Student: The target is the plasmid stabilization system protein ParE from Bacteroidales.

Target sequence: MVIKWLAPSRQSLKDIVAYYKKEYAENAALKLITEIRTSVERLKEFPELAAVEPLLMSRDKTYRSLVVTKTYKVIYYIENDIINISDIWDCRQSPETNKKKIKE

Starting nanobody, numbered sequentially: QVQLQESGGGLVQAGGSLRLSCTTSGLTSSIYSLSWFRQAPGEEREFVGAISSSSGSTDYADSVKGRFTISRDNAKNTFYLQMNSLKTEDTAVYYCAALVRDPRTGSPGPIYWGQGTQVTVSS

Folding the sequences together gives this model.
Amino acid sequence: MVIKWLAPSRQSLKDIVAYYKKEYAENAALKLITEIRTSVERLKEFPELAAVEPLLMSRDKTYRSLVVTKTYKVIYYIENDIINISDIWDCRQSPETNKKKIKE
Amino acid sequence: QVQLQESGGGLVQAGGSLRLSCTTSGLTSSIYSLSWFRQAPGEEREFVGAISSSSGSTDYADSVKGRFTISRDNAKNTFYLQMNSLKTEDTAVYYCAALVRDPRTGSPGPIYWGQGTQVTVSS
Repeated sequence: MVIKWLAPSRQSLKDIVAYYKKEYAENAALKLITEIRTSVERLKEFPELAAVEPLLMSRDKTYRSLVVTKTYKVIYYIENDIINISDIWDCRQSPETNKKKIKE
Repeated sequence: QVQLQESGGGLVQAGGSLRLSCTTSGLTSSIYSLSWFRQAPGEEREFVGAISSSSGSTDYADSVKGRFTISRDNAKNTFYLQMNSLKTEDTAVYYCAALVRDPRTGSPGPIYWGQGTQVTVSS
């Protein structure tokens, strides 16, 4: 299977860097991004590794959420043998804020 | 084309030291960070440590703190993992990795990986 990073997920990676951008905080952001990308690569072998995301069960696509750290998870769906990385959720944000980042 | 090549792996006795090197080439984009990972047979790939390209700040997994040190030589496009006080549980294939800035989008990624170098620590 092929991994495709959709525009919102690419923006979320940039936002993570911007949020942690200080001398010592930047290193933590870069480690986190490496962990996110490494975890996503496991989906090539185990595409249904993550559970269906309850907050998005009403949507047309079957969204799944892959937990990467205690604070971040990757939102994706599988379509036509493509793993579409839709967003990265900060679990400290409200469920409503995170849900709105995924458009209908 | 971006390439990473590890070297310096081998067999060493517990309590010994080893220095791994990773040479980078073909970089046309900014690097965000350079990292070391390791994988023992039957286990998932594990983070060892990283160095930020911009700040030079380092970070390490708890299992290696105080024993392993990352440094770089920008003139040689090489970064190093100095491993001291080696233990049998440090036995693994060690991979270097580069997190690169995508010049079109500015997004962090992709990650380029080396082929790996074996480190074996005997008792």

Tutor: All structures and binding outcomes here are computed, and none is measured.

Student: In the first trial, would the nanobody lose grip on the target with S33Y/I111V?

Tutor: No, its predicted grip tightens greatly. In CDR1, serine 33 meets only the target's L30, whereas tyrosine also reaches N27 and K31. In CDR3, valine keeps isoleucine's contacts with the target's T34 and R37. The binder's Y32 and D59 gain hydrogen bonds to the target's E26 and N27, respectively. The broad ring plausibly helps, but the mutations come together, so neither gets sole credit. This variant becomes the parent sequence.

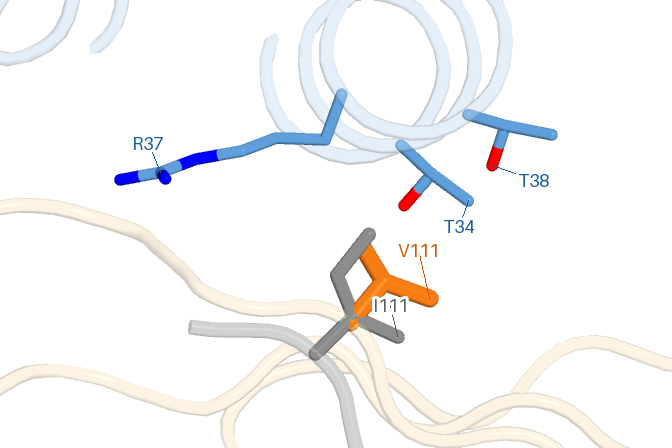
I111V beside target residues T34, R37 and T38, with the old side chain gray, the new one orange and the target's residues blue. Throughout, dashed lines are the polar contacts of just the one model drawn; a bond that most other predictions lack is treated as absent in the text.

Student: What is the verdict on Y32K/S54T?

Tutor: Strongly detrimental to predicted binding. The binder's Y32 hydrogen-bonds to the target's E26 and rests against L30, while lysine loses the bond and only grazes L30. Position 54, in CDR2, has no lasting hold on the target as serine or threonine. Losing the ring is a plausible cause, though this pair cannot establish that. The parent sequence stays.

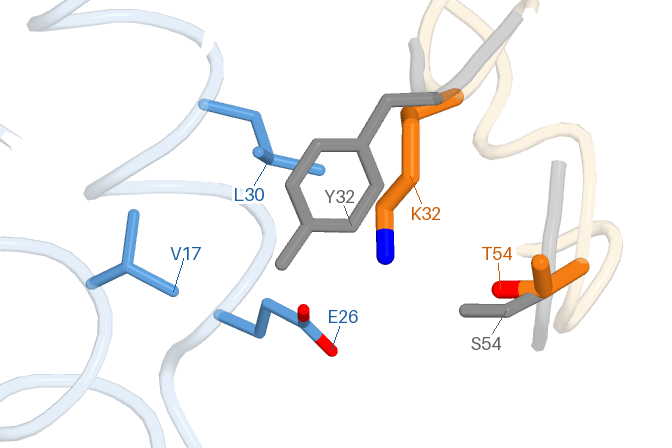
Y32K and S54T, with target residues V17, E26 and L30.

Student: How would binding shift if the binder took on S107L?

Tutor: It would probably strengthen. This CDR3 serine only brushes the target's R10, K14 and R37, whereas leucine settles against R10, L13 and K14. Arginine and lysine have long hydrocarbon stems beneath their charges, so together with L13 they likely offer a greasy surface that suits leucine. S107L is carried forward.

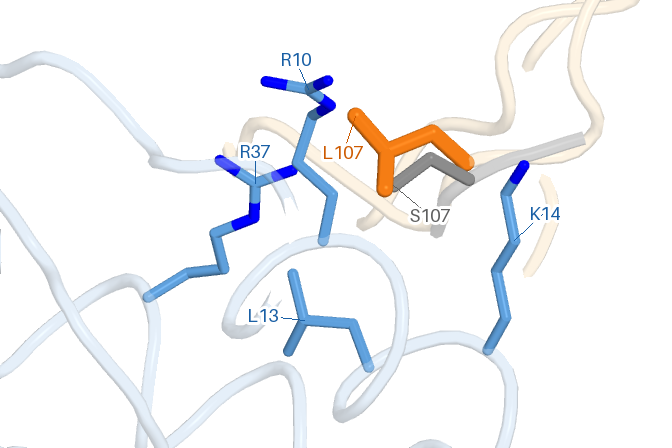
S107L, with target residues R10, L13, K14 and R37.

Student: True or false: adding S52I would outperform the parent sequence in binding.

Tutor: True, it is predicted to do better. In CDR2, serine 52 hardly reaches the target's N27, but isoleucine lies against E26, N27 and L30. The larger nonpolar side chain seems to fill spare room beside that helix. Some contacts rearrange: the target's K14 loses the binder's T105 and L107 and gains P108. S52I joins the parent sequence.

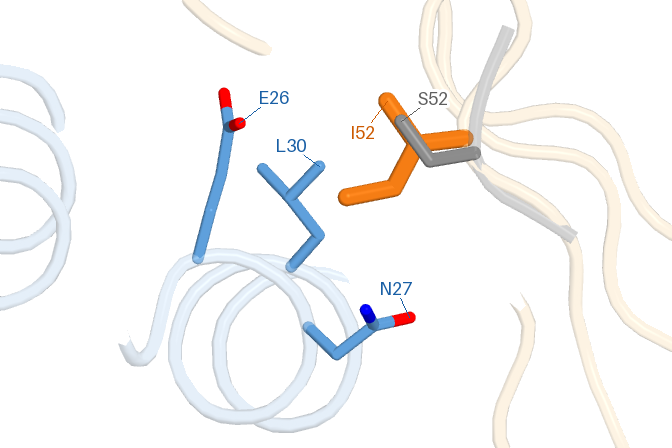
S52I, with target residues E26, N27 and L30.

Student: Would P110Y make a stronger or a weaker candidate for binding?

Tutor: Much weaker, the prediction suggests. This CDR3 proline has only a glancing contact with the target's R37. Tyrosine hydrogen-bonds to the backbone of the target's Y24, but with the binder docked differently. Proline restricts the backbone, so it may hold the loop in a shape that fits the original site. It stays.

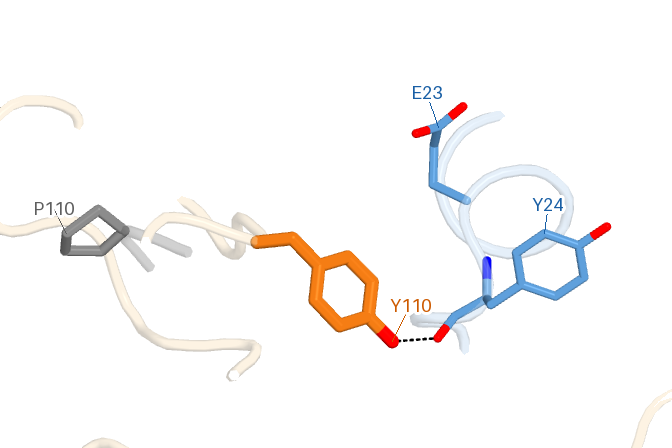
P110Y, with the old binder laid onto the new pose and target residues E23 and Y24 drawn.

Student: Would the L99P variant lose grip on the target?

Tutor: Yes, its predicted grip loosens sharply. Leucine 99, in CDR3, nestles against the target's hydrophobic L30 and I33. With proline, the binder cannot be placed reliably, so there are no new contacts to interpret. Proline has less reach and could also distort the loop. The mutation is dropped.

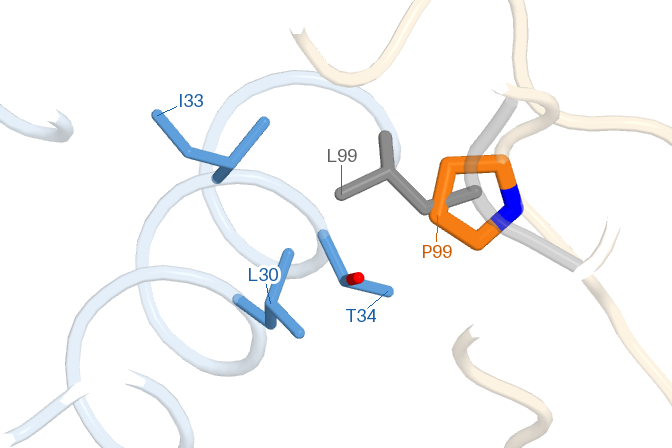
L99P, with target residues L30, I33 and T34.

Student: And the verdict on V111T?

Tutor: Highly detrimental, as modelled. The binder's valine contacts the target's T34 and R37, while threonine keeps only R37. The binder's L107 also slips from the target's R10 and L13 toward K14. Threonine is about valine's size but trades a methyl for a hydroxyl, which suggests this spot needs a nonpolar surface. Valine remains.

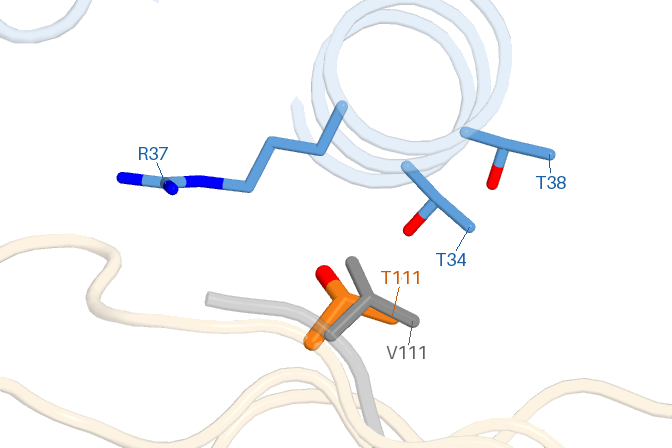
V111T, with target residues T34, R37 and T38.

Student: How would binding shift with Y32R/G106Y?

Tutor: It would likely weaken. Arginine 32 replaces tyrosine's hydrogen bond to the target's E26 with a salt bridge and still meets L30, but it brings a positive charge near the target's K21. In CDR3, glycine 106 skims the target's K14, and tyrosine finds no consistent partner. Repulsion may offset the salt bridge, though either mutation could be responsible. Neither is kept.

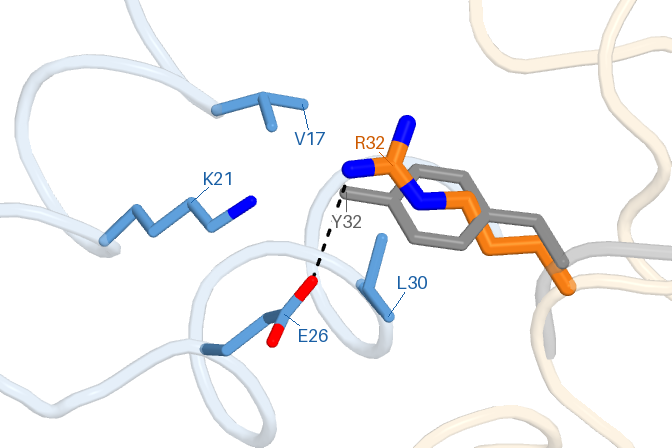
Y32R, with target residues V17, K21, E26 and L30.

Student: True or false: G109A would bind better than the parent sequence.

Tutor: False, it is expected to fall far short. Glycine 109, in CDR3, scarcely meets the target's R37. With alanine, the backbone hydrogen-bonds to R37, but the binder's L107 loses the target's L13, and the binder's Y32 fits less closely against E26. Perhaps the loop needs a bend that glycine adopts more easily. Glycine is retained.

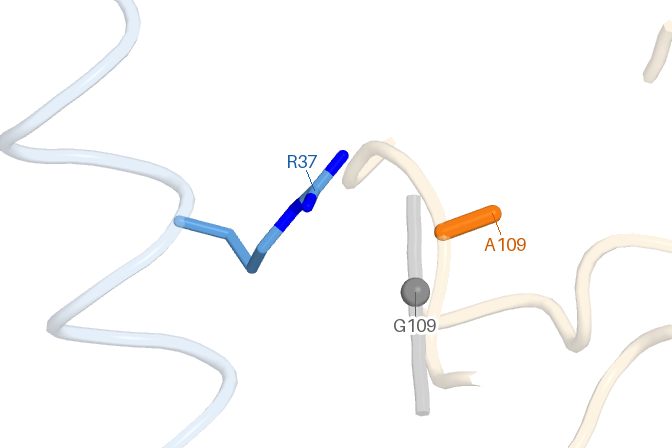
G109A, with target residue R37.

Student: Is Y33N a stronger or a weaker candidate?

Tutor: Far weaker, by prediction. The binder's tyrosine covers the target's L30 and K31, whereas asparagine reaches only L30. The binder's neighboring Y32 also loses its hydrogen bond and close fit to the target's E26. A short polar side chain apparently cannot replace the ring's broad surface, so the parent sequence stands.

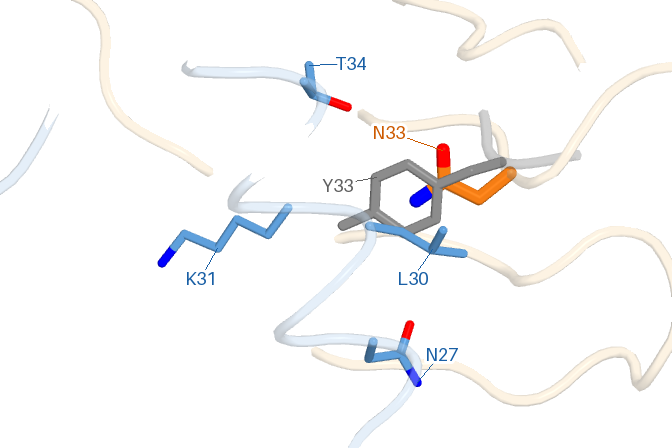
Y33N, with target residues N27, L30, K31 and T34.

Student: Would the binder lose grip with L99V?

Tutor: Yes, its modelled grip loosens a great deal. Valine gives up leucine's contacts with the target's L30 and I33 and just brushes T34. The binder's L107 also leaves the target's R10 and L13. Valine is hydrophobic but shorter, so reach seems to matter here, as it may with proline. Leucine stays.

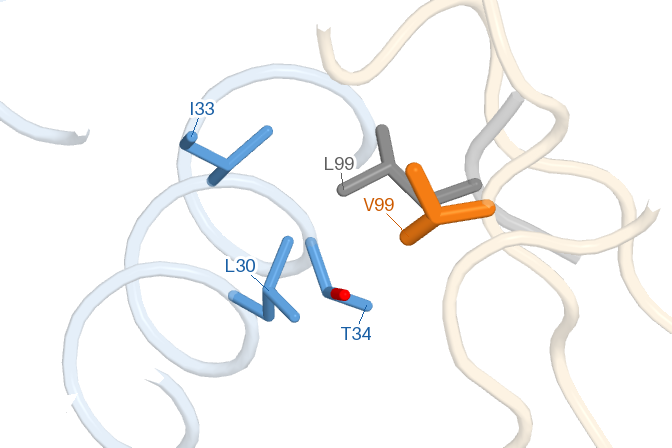
L99V, with target residues L30, I33 and T34.

Student: What is the verdict on S57N?

Tutor: Neutral for predicted binding. Serine 57, in CDR2, hydrogen-bonds to the target's N27, while asparagine merely grazes it. Meanwhile the target's K14 gains a backbone hydrogen bond from the binder's T105 and trades P108 for L107. Either the serine's bond is worth little or these shifts compensate. The parent sequence is unchanged.

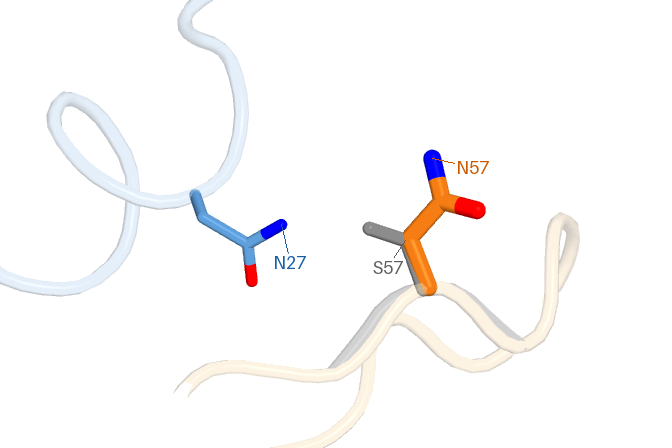
S57N, with target residue N27.

Student: How would binding shift if the binder took on Y33A?

Tutor: It would likely weaken severely. Alanine keeps the target's L30 but loses K31, and the binder's Y32 lets go of both E26 and L30. As with asparagine, shrinking position 33 disturbs its neighbor, which suggests the ring also helps seat CDR1. Tyrosine is kept.

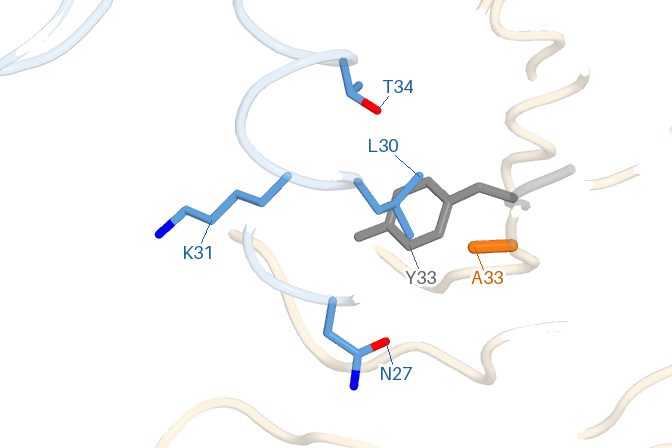
Y33A, with target residues N27, L30, K31 and T34.

Student: True or false: D59E/G106F would outperform the parent sequence.

Tutor: False, the two roughly tie in predicted binding. In CDR2, glutamate 59 lies against the target's N27 just as aspartate does. Phenylalanine 106, like glycine, only skims the target's K14. The added bulk finds nothing new to hold, which may explain the tie. Neither mutation is adopted.

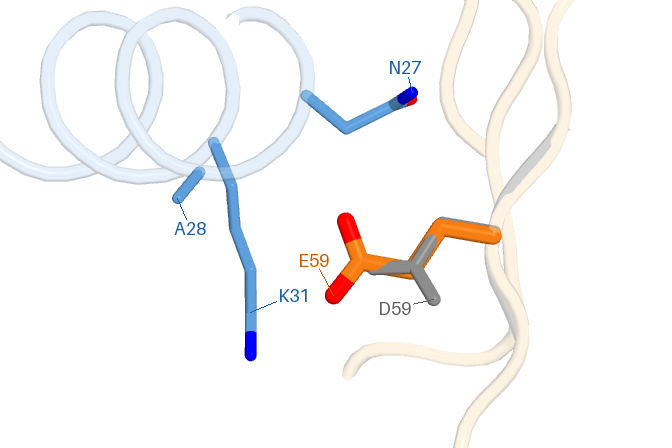
D59E, with target residues N27, A28 and K31.

Student: Would T105S be a stronger or a weaker candidate?

Tutor: Neither; its predicted binding is about equivalent. Threonine and serine at this CDR3 position both make only marginal contact with the target's K14, so the methyl group seems to contribute little. The parent sequence keeps threonine.

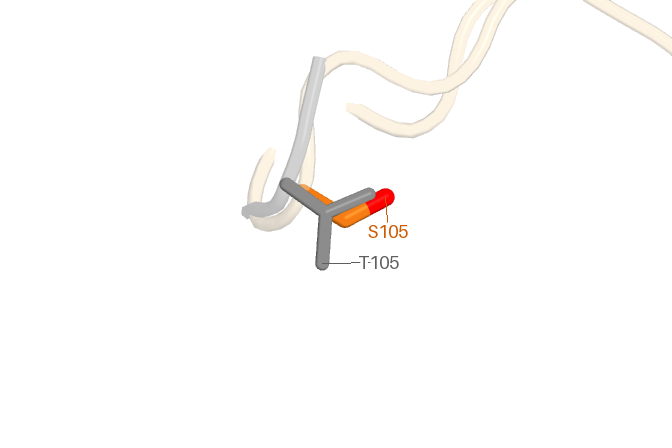
T105S, with no target residue close enough to be drawn.

Student: Would Y33M/G109E lose grip on the target?

Tutor: Yes, its grip is expected to loosen drastically. The binder gives up the tyrosine that covers the target's L30 and K31, along with the glycine near R37. No trustworthy binding arrangement emerges, so contacts cannot show which mutation does the damage, though both positions are sensitive in single-mutation trials. The pair is discarded.

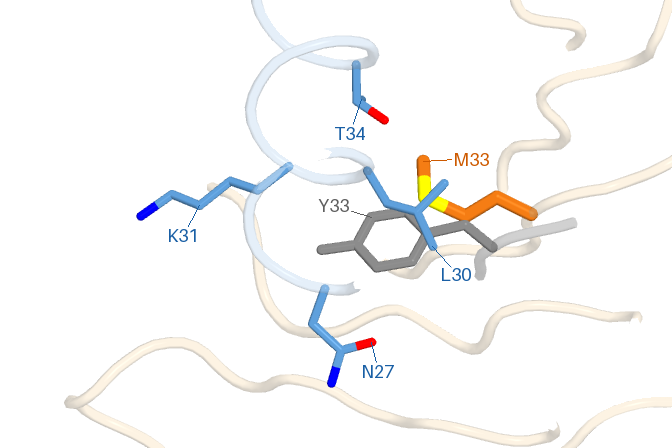
Y33M, with target residues N27, L30, K31 and T34.

Student: Which design is best overall?

Tutor: The one carrying S33Y/S52I/S107L/I111V. Its interface is modelled with confidence, and it is predicted to bind far better than the starting nanobody.

Final sequence: QVQLQESGGGLVQAGGSLRLSCTTSGLTSSIYYLSWFRQAPGEEREFVGAIISSSGSTDYADSVKGRFTISRDNAKNTFYLQMNSLKTEDTAVYYCAALVRDPRTGLPGPVYWGQGTQVTVSS

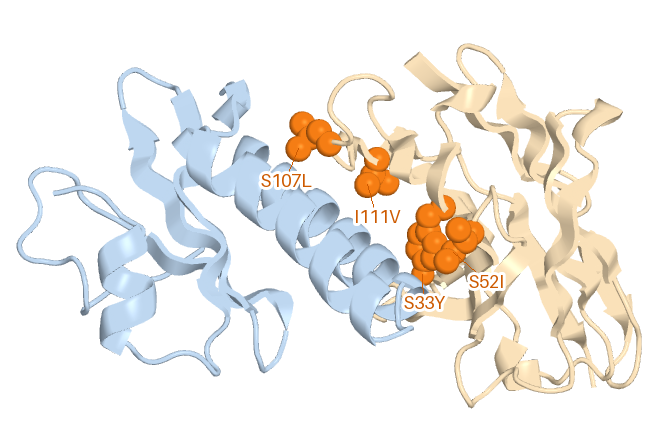
The whole final complex, with the target pale blue, the binder pale orange and the side chains that differ from the start as orange spheres.

Student: What does this target want from a binder?

Tutor: The predictions favor close, largely nonpolar coverage of its helices. Around the target's L30, they favor a broad ring at binder position 33 that extends to K31, isoleucine at 52 against E26 and N27, and leucine at 99, long enough to meet I33. Tyrosine at 32 adds a hydrogen bond to E26. In CDR3, they favor leucine at 107 against the target's R10 and L13, and nonpolar valine at 111 against T34 and R37. The binder's P108, never varied, spans the target's L13, K14, V17 and I33, while framework residues F37, F47 and W113 cover T34, K31 and T38.

They disfavor shrinking binder positions 33 or 99, making 111 polar, and replacing G109 or P110, which probably shape the loop. Positive charge at 32 also looks unhelpful, though it appears only in paired mutations. Conservative changes at 57, 59 and 105 seem tolerated but bring no gain. A new hydrogen bond or salt bridge alone is no assurance of better predicted binding, especially when the surrounding fit is lost.